Minibinder against the SdhE assembly factor: edits at the interface

The target is SdhE from a member of the Hydrogenophilaceae, a small protein that helps attach FAD to succinate dehydrogenase. The sequence used may be one domain of it.

Target sequence: MEKGRIRWRCRRALLELDLVFRPFLAEGFDQLSDAELAALDEMLALEDHDLWPMVHGTKPAPRSDWQALIAKIQAAHRRQTQELLGTPGGETNA

The binder is a 91-residue minibinder, and all edits below are made to it.

Starting binder sequence: MRILSASRRRERGATIFILNVEADGREFTAEFEYADGEIEDIDPFLNGRPVDRKYYALLSKYVEQMFDVVDFILRSGNYDADDINAFIAQQ

Predicted complex (target, then binder):
Amino acid sequence: MEKGRIRWRCRRALLELDLVFRPFLAEGFDQLSDAELAALDEMLALEDHDLWPMVHGTKPAPRSDWQALIAKIQAAHRRQTQELLGTPGGETNA
Amino acid sequence: MRILSASRRRERGATIFILNVEADGREFTAEFEYADGEIEDIDPFLNGRPVDRKYYALLSKYVEQMFDVVDFILRSGNYDADDINAFIAQQ
């Protein structure tokens, strides 16, 4: 399986989806197992309008392996968002 | 799709294959990062800049052919644009 082809397919025409995938491409993608890459490749065959509700979290994925991948994608996006908003000088606990 | 030129460079344990490609009246540069026996990433450029997202659908029509070209180069060691285009024409 060609990792570069799957990485290219994570680049999406829908801006919201492309923005959510980008942190995952930077920090999580290279850590996927072969089984996870195969499952991701199948999930990426969906068109943007079918994929976005699952990635956004408004519709459940139809497979548990896809849901696990979506959780990883969401977590990478949340972490990047927290780093941007929680830059030193943030107001949490302090 | 037509190959205008092909080359390579080495970067920190990877080989970068560089294709200059004419497709749909535009000239793209596509850089293919080859490491650990496979292509790990593709970076397309237009006018010296990373391609705008609006070109992703267009490029996706040709990415598989570009993979075939890089495989031809890997197997043959041949970077000649005329030979690569002859290979493409036989697909």
């Amino acid at each position: 399986m060609e990792k570069g082809r799957i990485r290219w397919r994570c680049r999406r025409a829908l801006l919201e989806l492309d923005l959510v995938f980008r942190p995952f491409l930077a920090e999580g993608f290279d850590q996927l197992s072969d089984a996870e890459l195969a499952a991701l490749d199948e999930m990426l065959a969906l068109e943007d309008h079918d994929l976005w509700p699952m990635v956004h979290g408004t519709k459940p994925a139809p497979r548990s392996d896809w849901q696990a991948l979506i959780a990883k994608i969401q977590a990478a996006h949340r972490r990047q968002t927290q780093e941007l908003l929680g830059t030193p000088g943030g107001e949490t606990n302090a | 799709m037509r190959i205008l030129s092909a080359s390579r460079r080495r970067e920190r344990g990877a080989t970068i294959f560089i294709l200059n490609v004419e497709a749909d009246g535009r000239e793209f540069t596509a850089e293919f990062e080859y490491a650990d026996g496979e292509i790990e990433d593709i970076d397309p450029f237009l006018n010296g800049r990373p391609v705008d997202r609006k070109y992703y659908a267009l490029l996706s029509k040709y990415v598989e052919q570009m993979f075939d070209v890089v495989d031809f180069i890997l197997r043959s060691g041949n970077y000649d644009a005329d030979d690569i285009n002859a290979f493409i024409a036989q697909q």

The site is the target's N-terminal stretch, from M1 to D18. It is rich in positive charge (K3, R5, R7, R11, R12), with W8 as a large aromatic surface and E2 and D18 as the acids. The binder meets it with two elements. Strand 4 carries E38, I39, E40, D41, I42, D43 and P44, which run past E2, K3, G4, R7, W8 and R11. Helix 1 carries R53, Y56, L59, S60, V63 and F67, which reach from A13, L15 and D18 across W8 to R5.

Structures and effects alike are computed, not measured: each effect comes from comparing how a structure prediction model rates the interfaces. The current lead is the starting design until a variant is predicted to bind better and replaces it.

1. The first variant is E38K + I42Y + R53F + F67W, and it is predicted to weaken binding by a large margin, so the current lead stays. In the lead, the side chain of E38 hydrogen-bonds to the backbone of the target's K3, I42 packs against W8, R53 bonds to the backbone of A13, and F67 covers E2, G4 and R5. The model settles on no reliable placement for the variant, so its new contacts can't be read. One likely factor is that F53 has no polar group to replace the hydrogen bond of R53, but the four edits can't be separated.

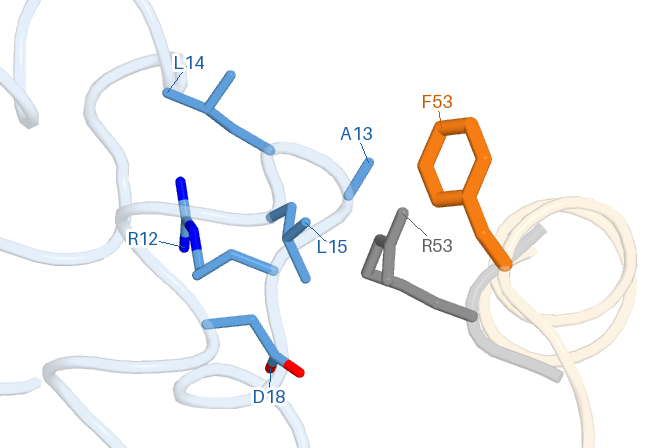
R53F laid onto the earlier design's pose, with the old side chain in gray, the new one in orange and the target's R12, A13, L14, L15 and D18 in blue. Only one of the repeated predictions is pictured each time, with dashes for its possible hydrogen bonds; the text follows the consensus of the predictions, so the two can differ.

2. Y56F + S60N changes two neighbors on helix 1. Predicted binding drops sharply, and the lead is kept. Y56 lies against the target's W8, R11 and R12, while S60 hydrogen-bonds to W8. Again the variant has no trustworthy pose. N60 is still polar but bulkier than serine, which may crowd the space beside W8; this pair alone can't show which edit matters.

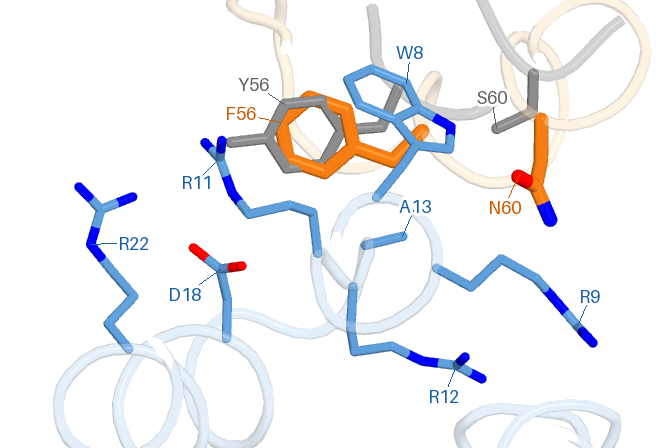
Y56F and S60N beside the target's W8, R11, R12 and D18.

3. E40S + D43A + R53E + L59S is also predicted to weaken binding strongly, and it is not carried forward. Before the edits, the backbone of E40 bonds to the target's R7, D43 forms a salt bridge with R11, R53 holds the A13 end of the site, and L59 packs on W8. The model gives no dependable view of what replaces these contacts. Swapping greasy L59 for small, polar serine probably costs cover over W8, though the share of each edit is unknown.

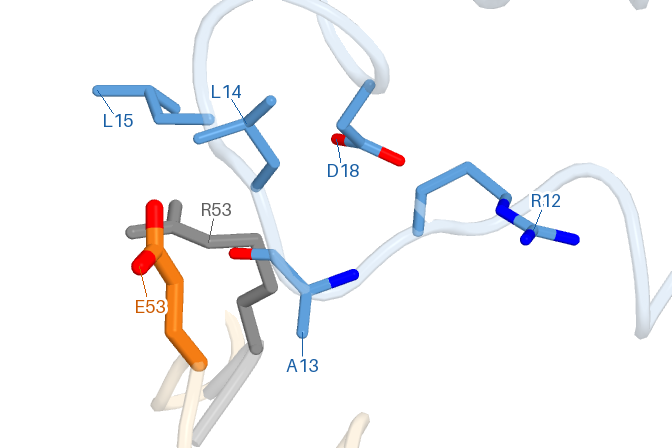
R53E near the target's R12, A13, L14, L15 and D18.

4. With Y56Q + S60L, binding is predicted to weaken, though less severely, and the lead is unchanged. This time the pose is readable. Q56 trades packing on W8, R11 and R12 for hydrogen bonds to R11 and to the backbone of R12. L60 gives up its bond to W8 and packs on W8, R11 and A13 instead. On the strand, E38 and, further along the helix, E64 pick up new contacts with the target's first five residues, but I39 loses its backbone pairing with G4 and D41 loses both its packing and its salt bridge with R7. The lost pairing of opposite charges at R7 may account for part of the drop.

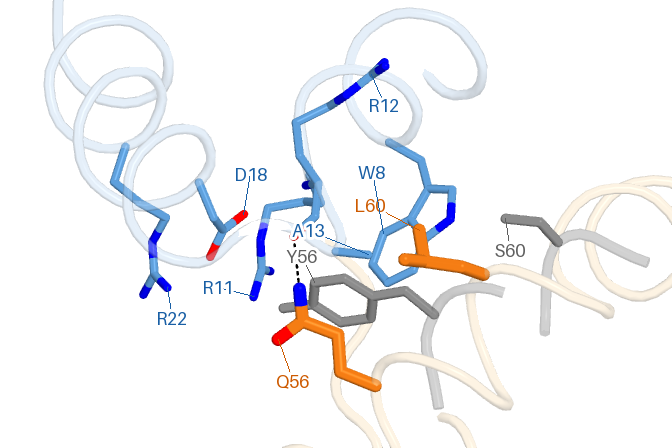
Y56Q and S60L against the target's W8, R11, R12 and A13.

5. The variant E40R + D41H + R53L + Y56Q is expected to bind far less well than the current lead, which remains in place. The lead has two acids here, E40 and D41, next to the target's R7, with D41 in a salt bridge to it. R40 puts a positive charge there instead, and H41 gives up a negative one, so repulsion is a plausible cause. No reliable pose is available to confirm it, and the R53 and Y56 edits may contribute.

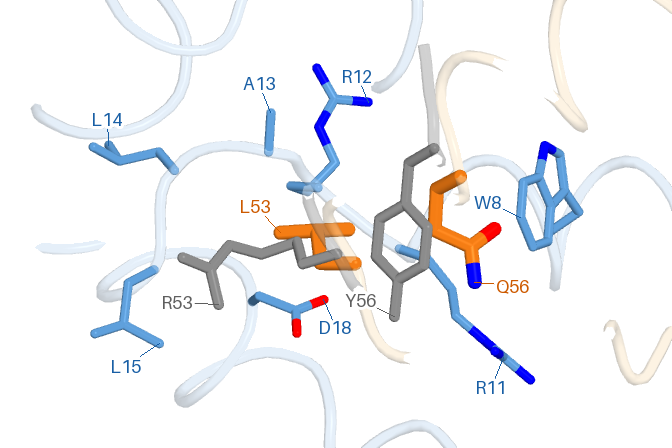
R53L and Y56Q laid onto the earlier design's pose, near the target's W8, R11, R12, A13 and L15.

6. E38Q + D41S + L59Q + F67I is predicted to weaken binding greatly, leaving the lead as it is. The edits touch the bond to the K3 backbone, the salt bridge to R7, the packing on W8 and the aromatic cover over E2, G4 and R5. Serine is neutral, so S41 can't form the salt bridge that D41 makes with R7, and this may be one reason. The variant's own contacts are too uncertain to read, and no single edit can be blamed.

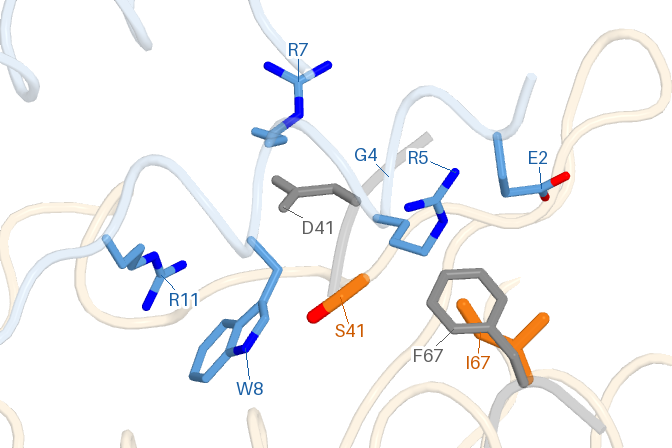
D41S and F67I laid onto the earlier design's pose, near the target's E2, G4, R5, R7 and W8.

7. A30V + I42V + Y56F + D71E is predicted to strengthen binding, and all four edits pass into the new current lead. V30 sits on strand 3 and, like A30, has no steady contact with the target. V42 is smaller than isoleucine but still packs on W8. F56 keeps W8 and R11 while losing R12. E71, one carbon longer than aspartate, gains a salt bridge with R5, and that may help. R53 also gains a bond to the backbone of R12 but no longer packs on D18, and D43 loses its salt bridge with R11. The gain belongs to the group, not to any one edit.

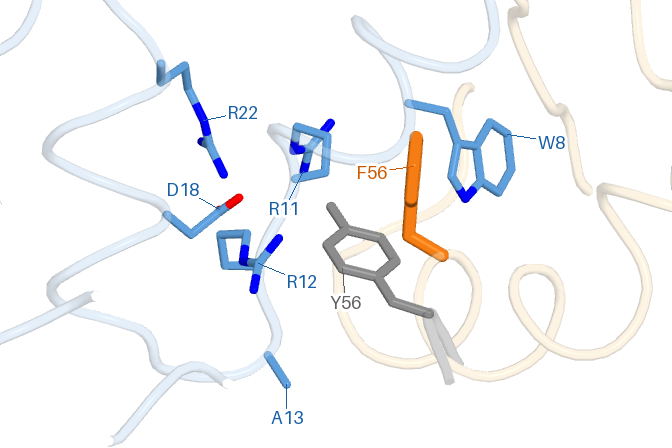
Y56F beside the target's W8, R11, R12 and A13.

8. E40Y + S60M, tried on the new lead, is predicted to weaken binding, so neither edit is kept. Y40 loses the backbone bond to the target's R7 and has little contact left with it. M60 swaps the hydrogen bond to W8 for packing on R11 and R12. Around them, E38 shifts its bonding from the K3 backbone to those of M1 and G4, I39 loses its pairing with G4, D41 stops packing on R7, and R53 ends up close to the like charge of R11. Removing an acid next to R7 may be part of the cause.

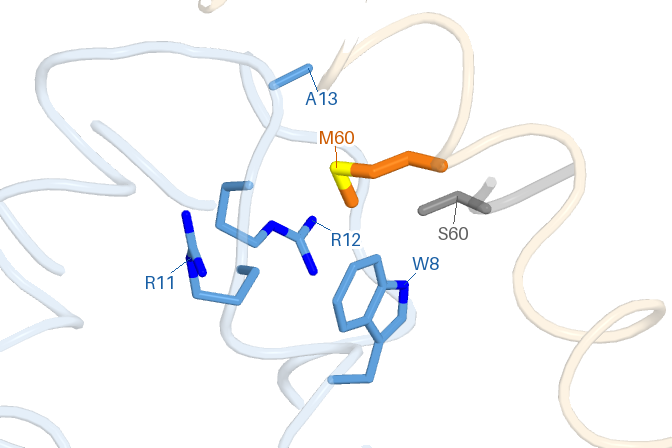
S60M near the target's W8, R11, R12 and A13.

9. E38I + E40G + D41H + P44G rewrites much of strand 4. The predicted loss of binding is large, and the lead stands. The strand had bonded to the K3 backbone through E38 and to R7 through E40 and D41, with P44 packed on W8. Three acids leave a strand that faces a positively charged surface, a likely handicap. The model offers no firm pose, and P44G may add its own cost.

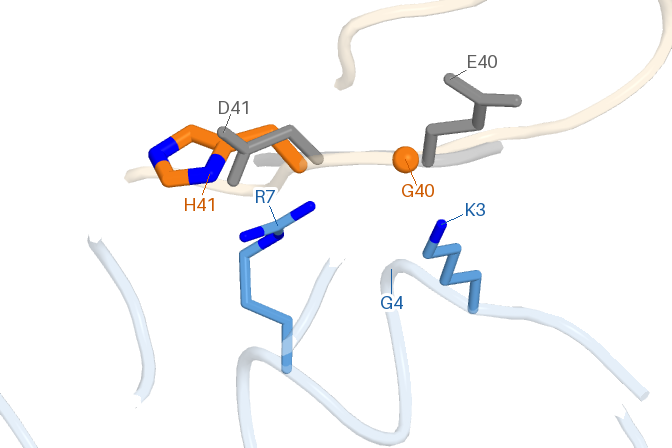
E40G and D41H near the target's K3, G4 and R7.

10. A57M is a single edit on helix 1. It is predicted to strengthen binding and becomes part of the current lead. A57 has no steady contact with the target, whereas M57 packs on R11, R12 and A13. With nothing else changed, the gain can be credited to this edit, and the longer, greasy side chain probably helps by covering surface that alanine leaves open.

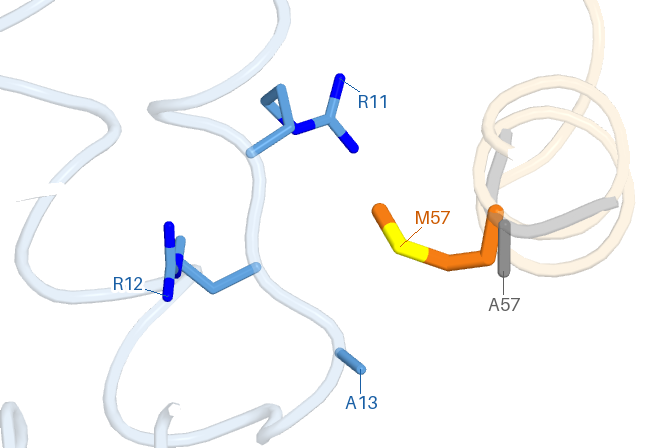
A57M against the target's R11, R12 and A13.

11. F56Y returns position 56 to its original residue, again as a single edit. Binding is predicted to weaken, and F56 stays. Both side chains pack on the target's W8 and R11, so the contacts don't explain the difference. What this variant does show is that the preference for phenylalanine holds in the present lead with all else equal.

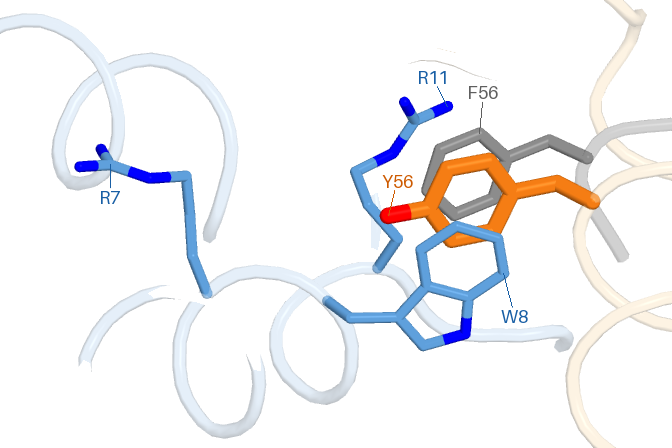
F56Y beside the target's R7, W8 and R11.

12. E38S + F56Y is likewise predicted to weaken binding, and the lead doesn't change. Y56 keeps its packing on W8 and R11. S38 loses the bond to the K3 backbone and is left with only slight contact with E2, perhaps because serine is too short. Since F56Y is unfavorable by itself, the cost of E38S remains unclear.

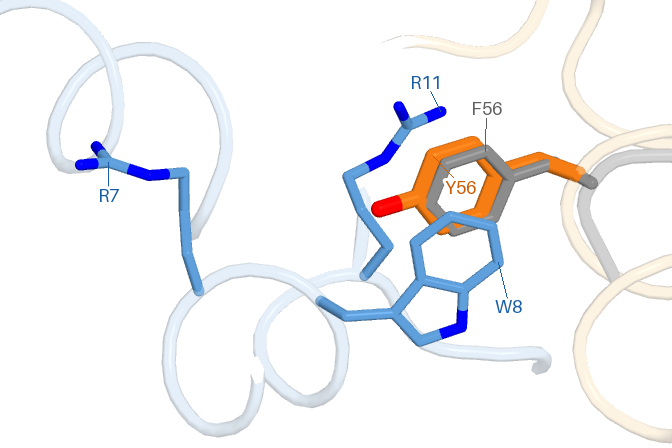
F56Y, from the variant that also carries E38S, beside the target's R7, W8 and R11.

13. V42F + M57S + V63A + F67M is predicted to weaken binding by a wide margin and is set aside. In the lead, V42 and V63 pack on W8, M57 on R11, R12 and A13, and F67 on G4 and R5. S57 and A63 are both smaller than what they replace, so lost greasy cover is a reasonable guess. The pose is too uncertain to check it, or to rank the four edits.

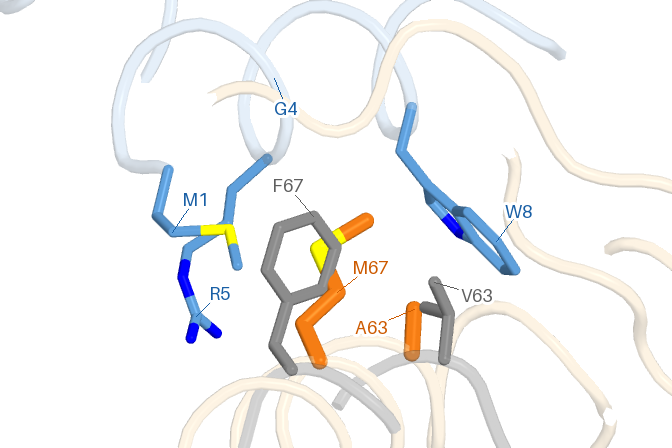
V63A and F67M near the target's M1, G4, R5 and W8.

14. L59Q + E71I produces another large predicted loss of binding, and the lead is retained. L59 packs on W8, while E71 has no steady contact in this lead. Placing a polar glutamine against the face of W8 is the likelier problem, but the two edits were made together and the new pose can't be trusted.

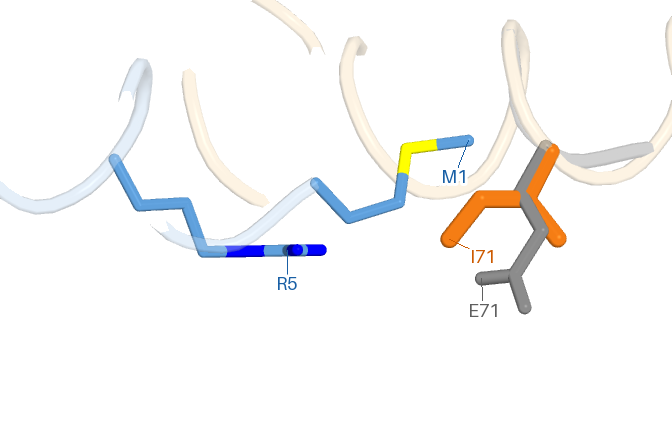
E71I laid onto the earlier design's pose, near the target's M1 and R5.

15. E40H + F67E is expected to weaken binding severely, so the lead keeps E40 and F67. The backbone of E40 bonds to the target's R7, and F67 packs on G4 and R5. E67 has a charge that could suit R5, yet it lacks the greasy aromatic ring, which may matter more here. The replacement contacts aren't resolved, and E40H could share the blame.

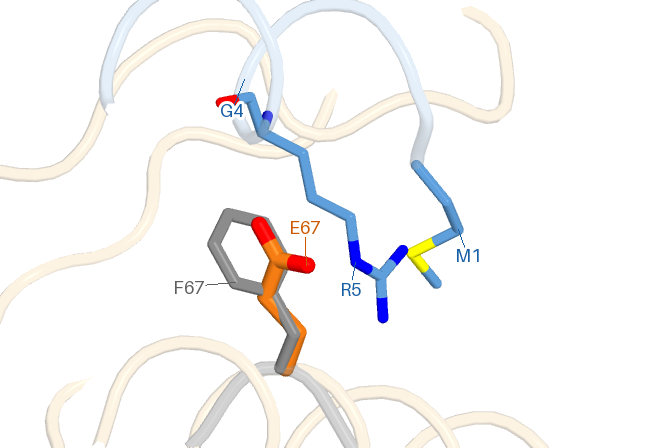
F67E laid onto the earlier design's pose, near the target's M1, G4 and R5.

16. V63W + E71S is predicted to weaken binding strongly, and the lead holds. Here the pose can be read. W63 still packs on W8 and adds R5, while position 71 has no steady contact before or after. Meanwhile L59 loses its packing on W8 and E38 its bond to the K3 backbone, although R53 gains packing on A13. The bulk of tryptophan may displace its neighbors, so a gain at one position can be paid for at others.

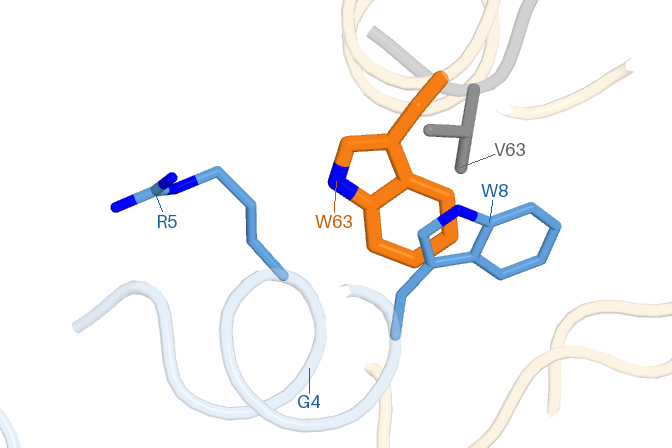
V63W against the target's G4, R5 and W8.

17. E38N, a single edit, leaves predicted binding about the same, and the lead keeps E38. N38 loses the bond to the K3 backbone and has only marginal contact with M1 and E2, while F67 stops packing on G4. The bond from position 38 therefore seems useful at most, not essential.

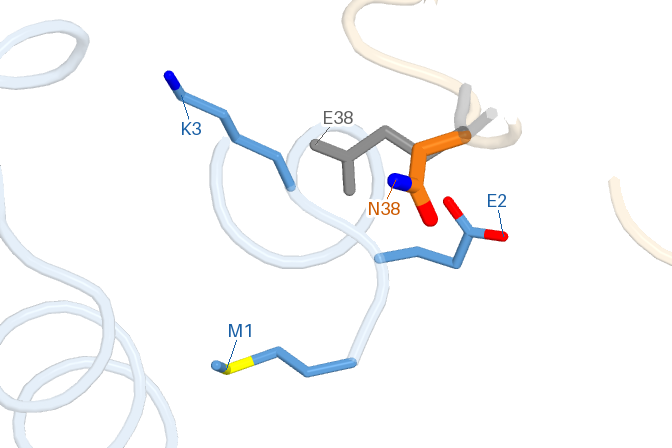
E38N near the target's M1, E2 and K3.

18. E38Q + L74I is predicted to strengthen binding, and both edits join the current lead. Q38 keeps the bond to the K3 backbone. It also drops a negative charge close to the target's E2, which may ease repulsion. Position 74, further along helix 1, has no steady contact with either residue, so any effect of L74I isn't visible in the contacts, and the two edits can't be told apart.

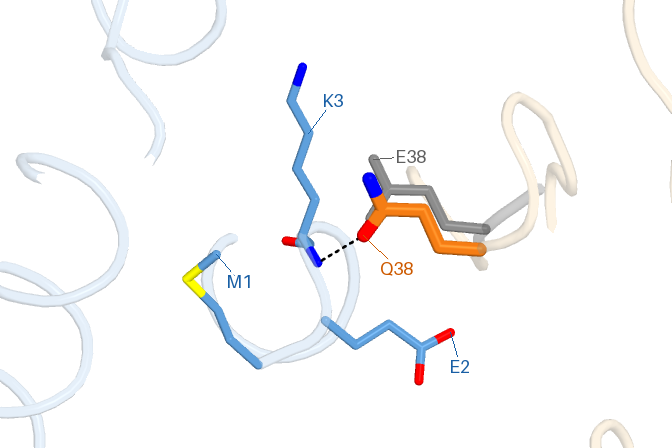
E38Q near the target's M1, E2 and K3.

19. I39A + D41A + V63L + E71Y is predicted to weaken binding by a large margin, and the lead is unchanged. I39 packs on E2 and pairs through its backbone with E2 and G4, D41 and E71 form salt bridges with R7 and R5, and V63 packs on W8. A41 and Y71 carry no negative charge to pair with those arginines, a probable part of the loss. With no reliable pose, the roles of I39A and V63L stay open.

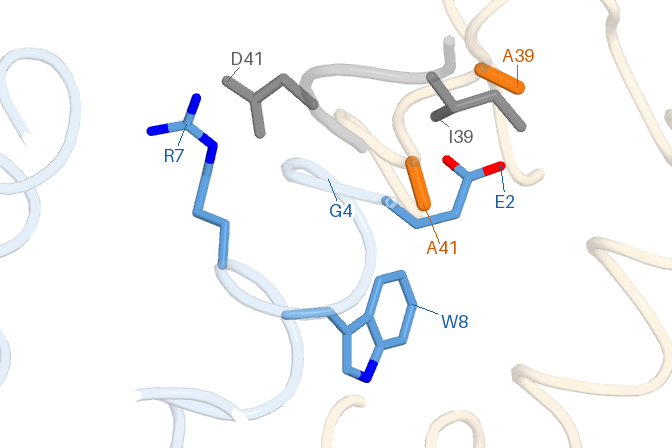
I39A and D41A near the target's E2, G4, R7 and W8.

The best design overall is the lead from variant 18. It differs from the start by A30V, E38Q, I42V, Y56F, A57M, D71E and L74I, and its predicted binding is far stronger.

Final binder sequence: MRILSASRRRERGATIFILNVEADGREFTVEFEYADGQIEDVDPFLNGRPVDRKYFMLLSKYVEQMFDVVEFIIRSGNYDADDINAFIAQQ

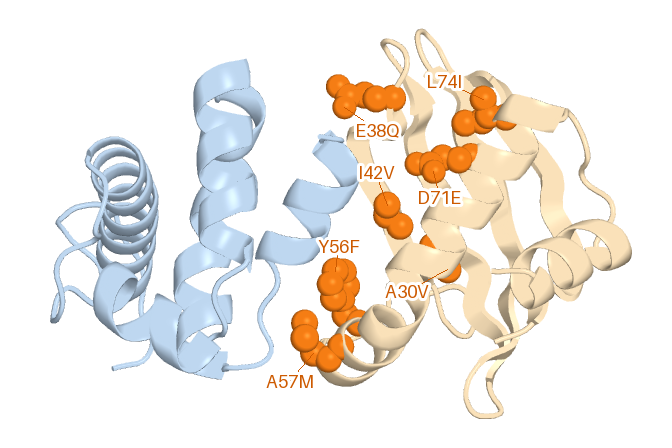
The whole final complex, with the target in pale blue, the binder in pale orange and the side chains that differ from the start as orange spheres.

What this target wants from a binder

The predictions favor greasy cover over W8, shared among V42, P44, F56, L59 and V63. Polar replacements of L59 appear only in variants that lose heavily, and smaller or larger residues at V63 fare no better, though always alongside other edits. F56 over tyrosine and M57 over alanine are the best supported choices, since each was tested alone.

Around the arginines, the predictions favor acids: D41 for R7, and E64, D68 and E71 for R5. Every variant that replaces D41 or E40 is predicted to be weaker, but none isolates either. F67 looks best left as a greasy aromatic over G4 and R5, and R53 as the long, positive residue that reaches the R12 and A13 backbone and D18. S60, which bonds to W8, has no successful replacement so far. These three also rest on combined edits.

Position 38 is more tolerant: asparagine is neutral in effect, and glutamine appears in the best design. What to avoid, on this evidence, is positive charge facing R7, polar groups against W8, and added bulk that pushes neighboring side chains off their contacts.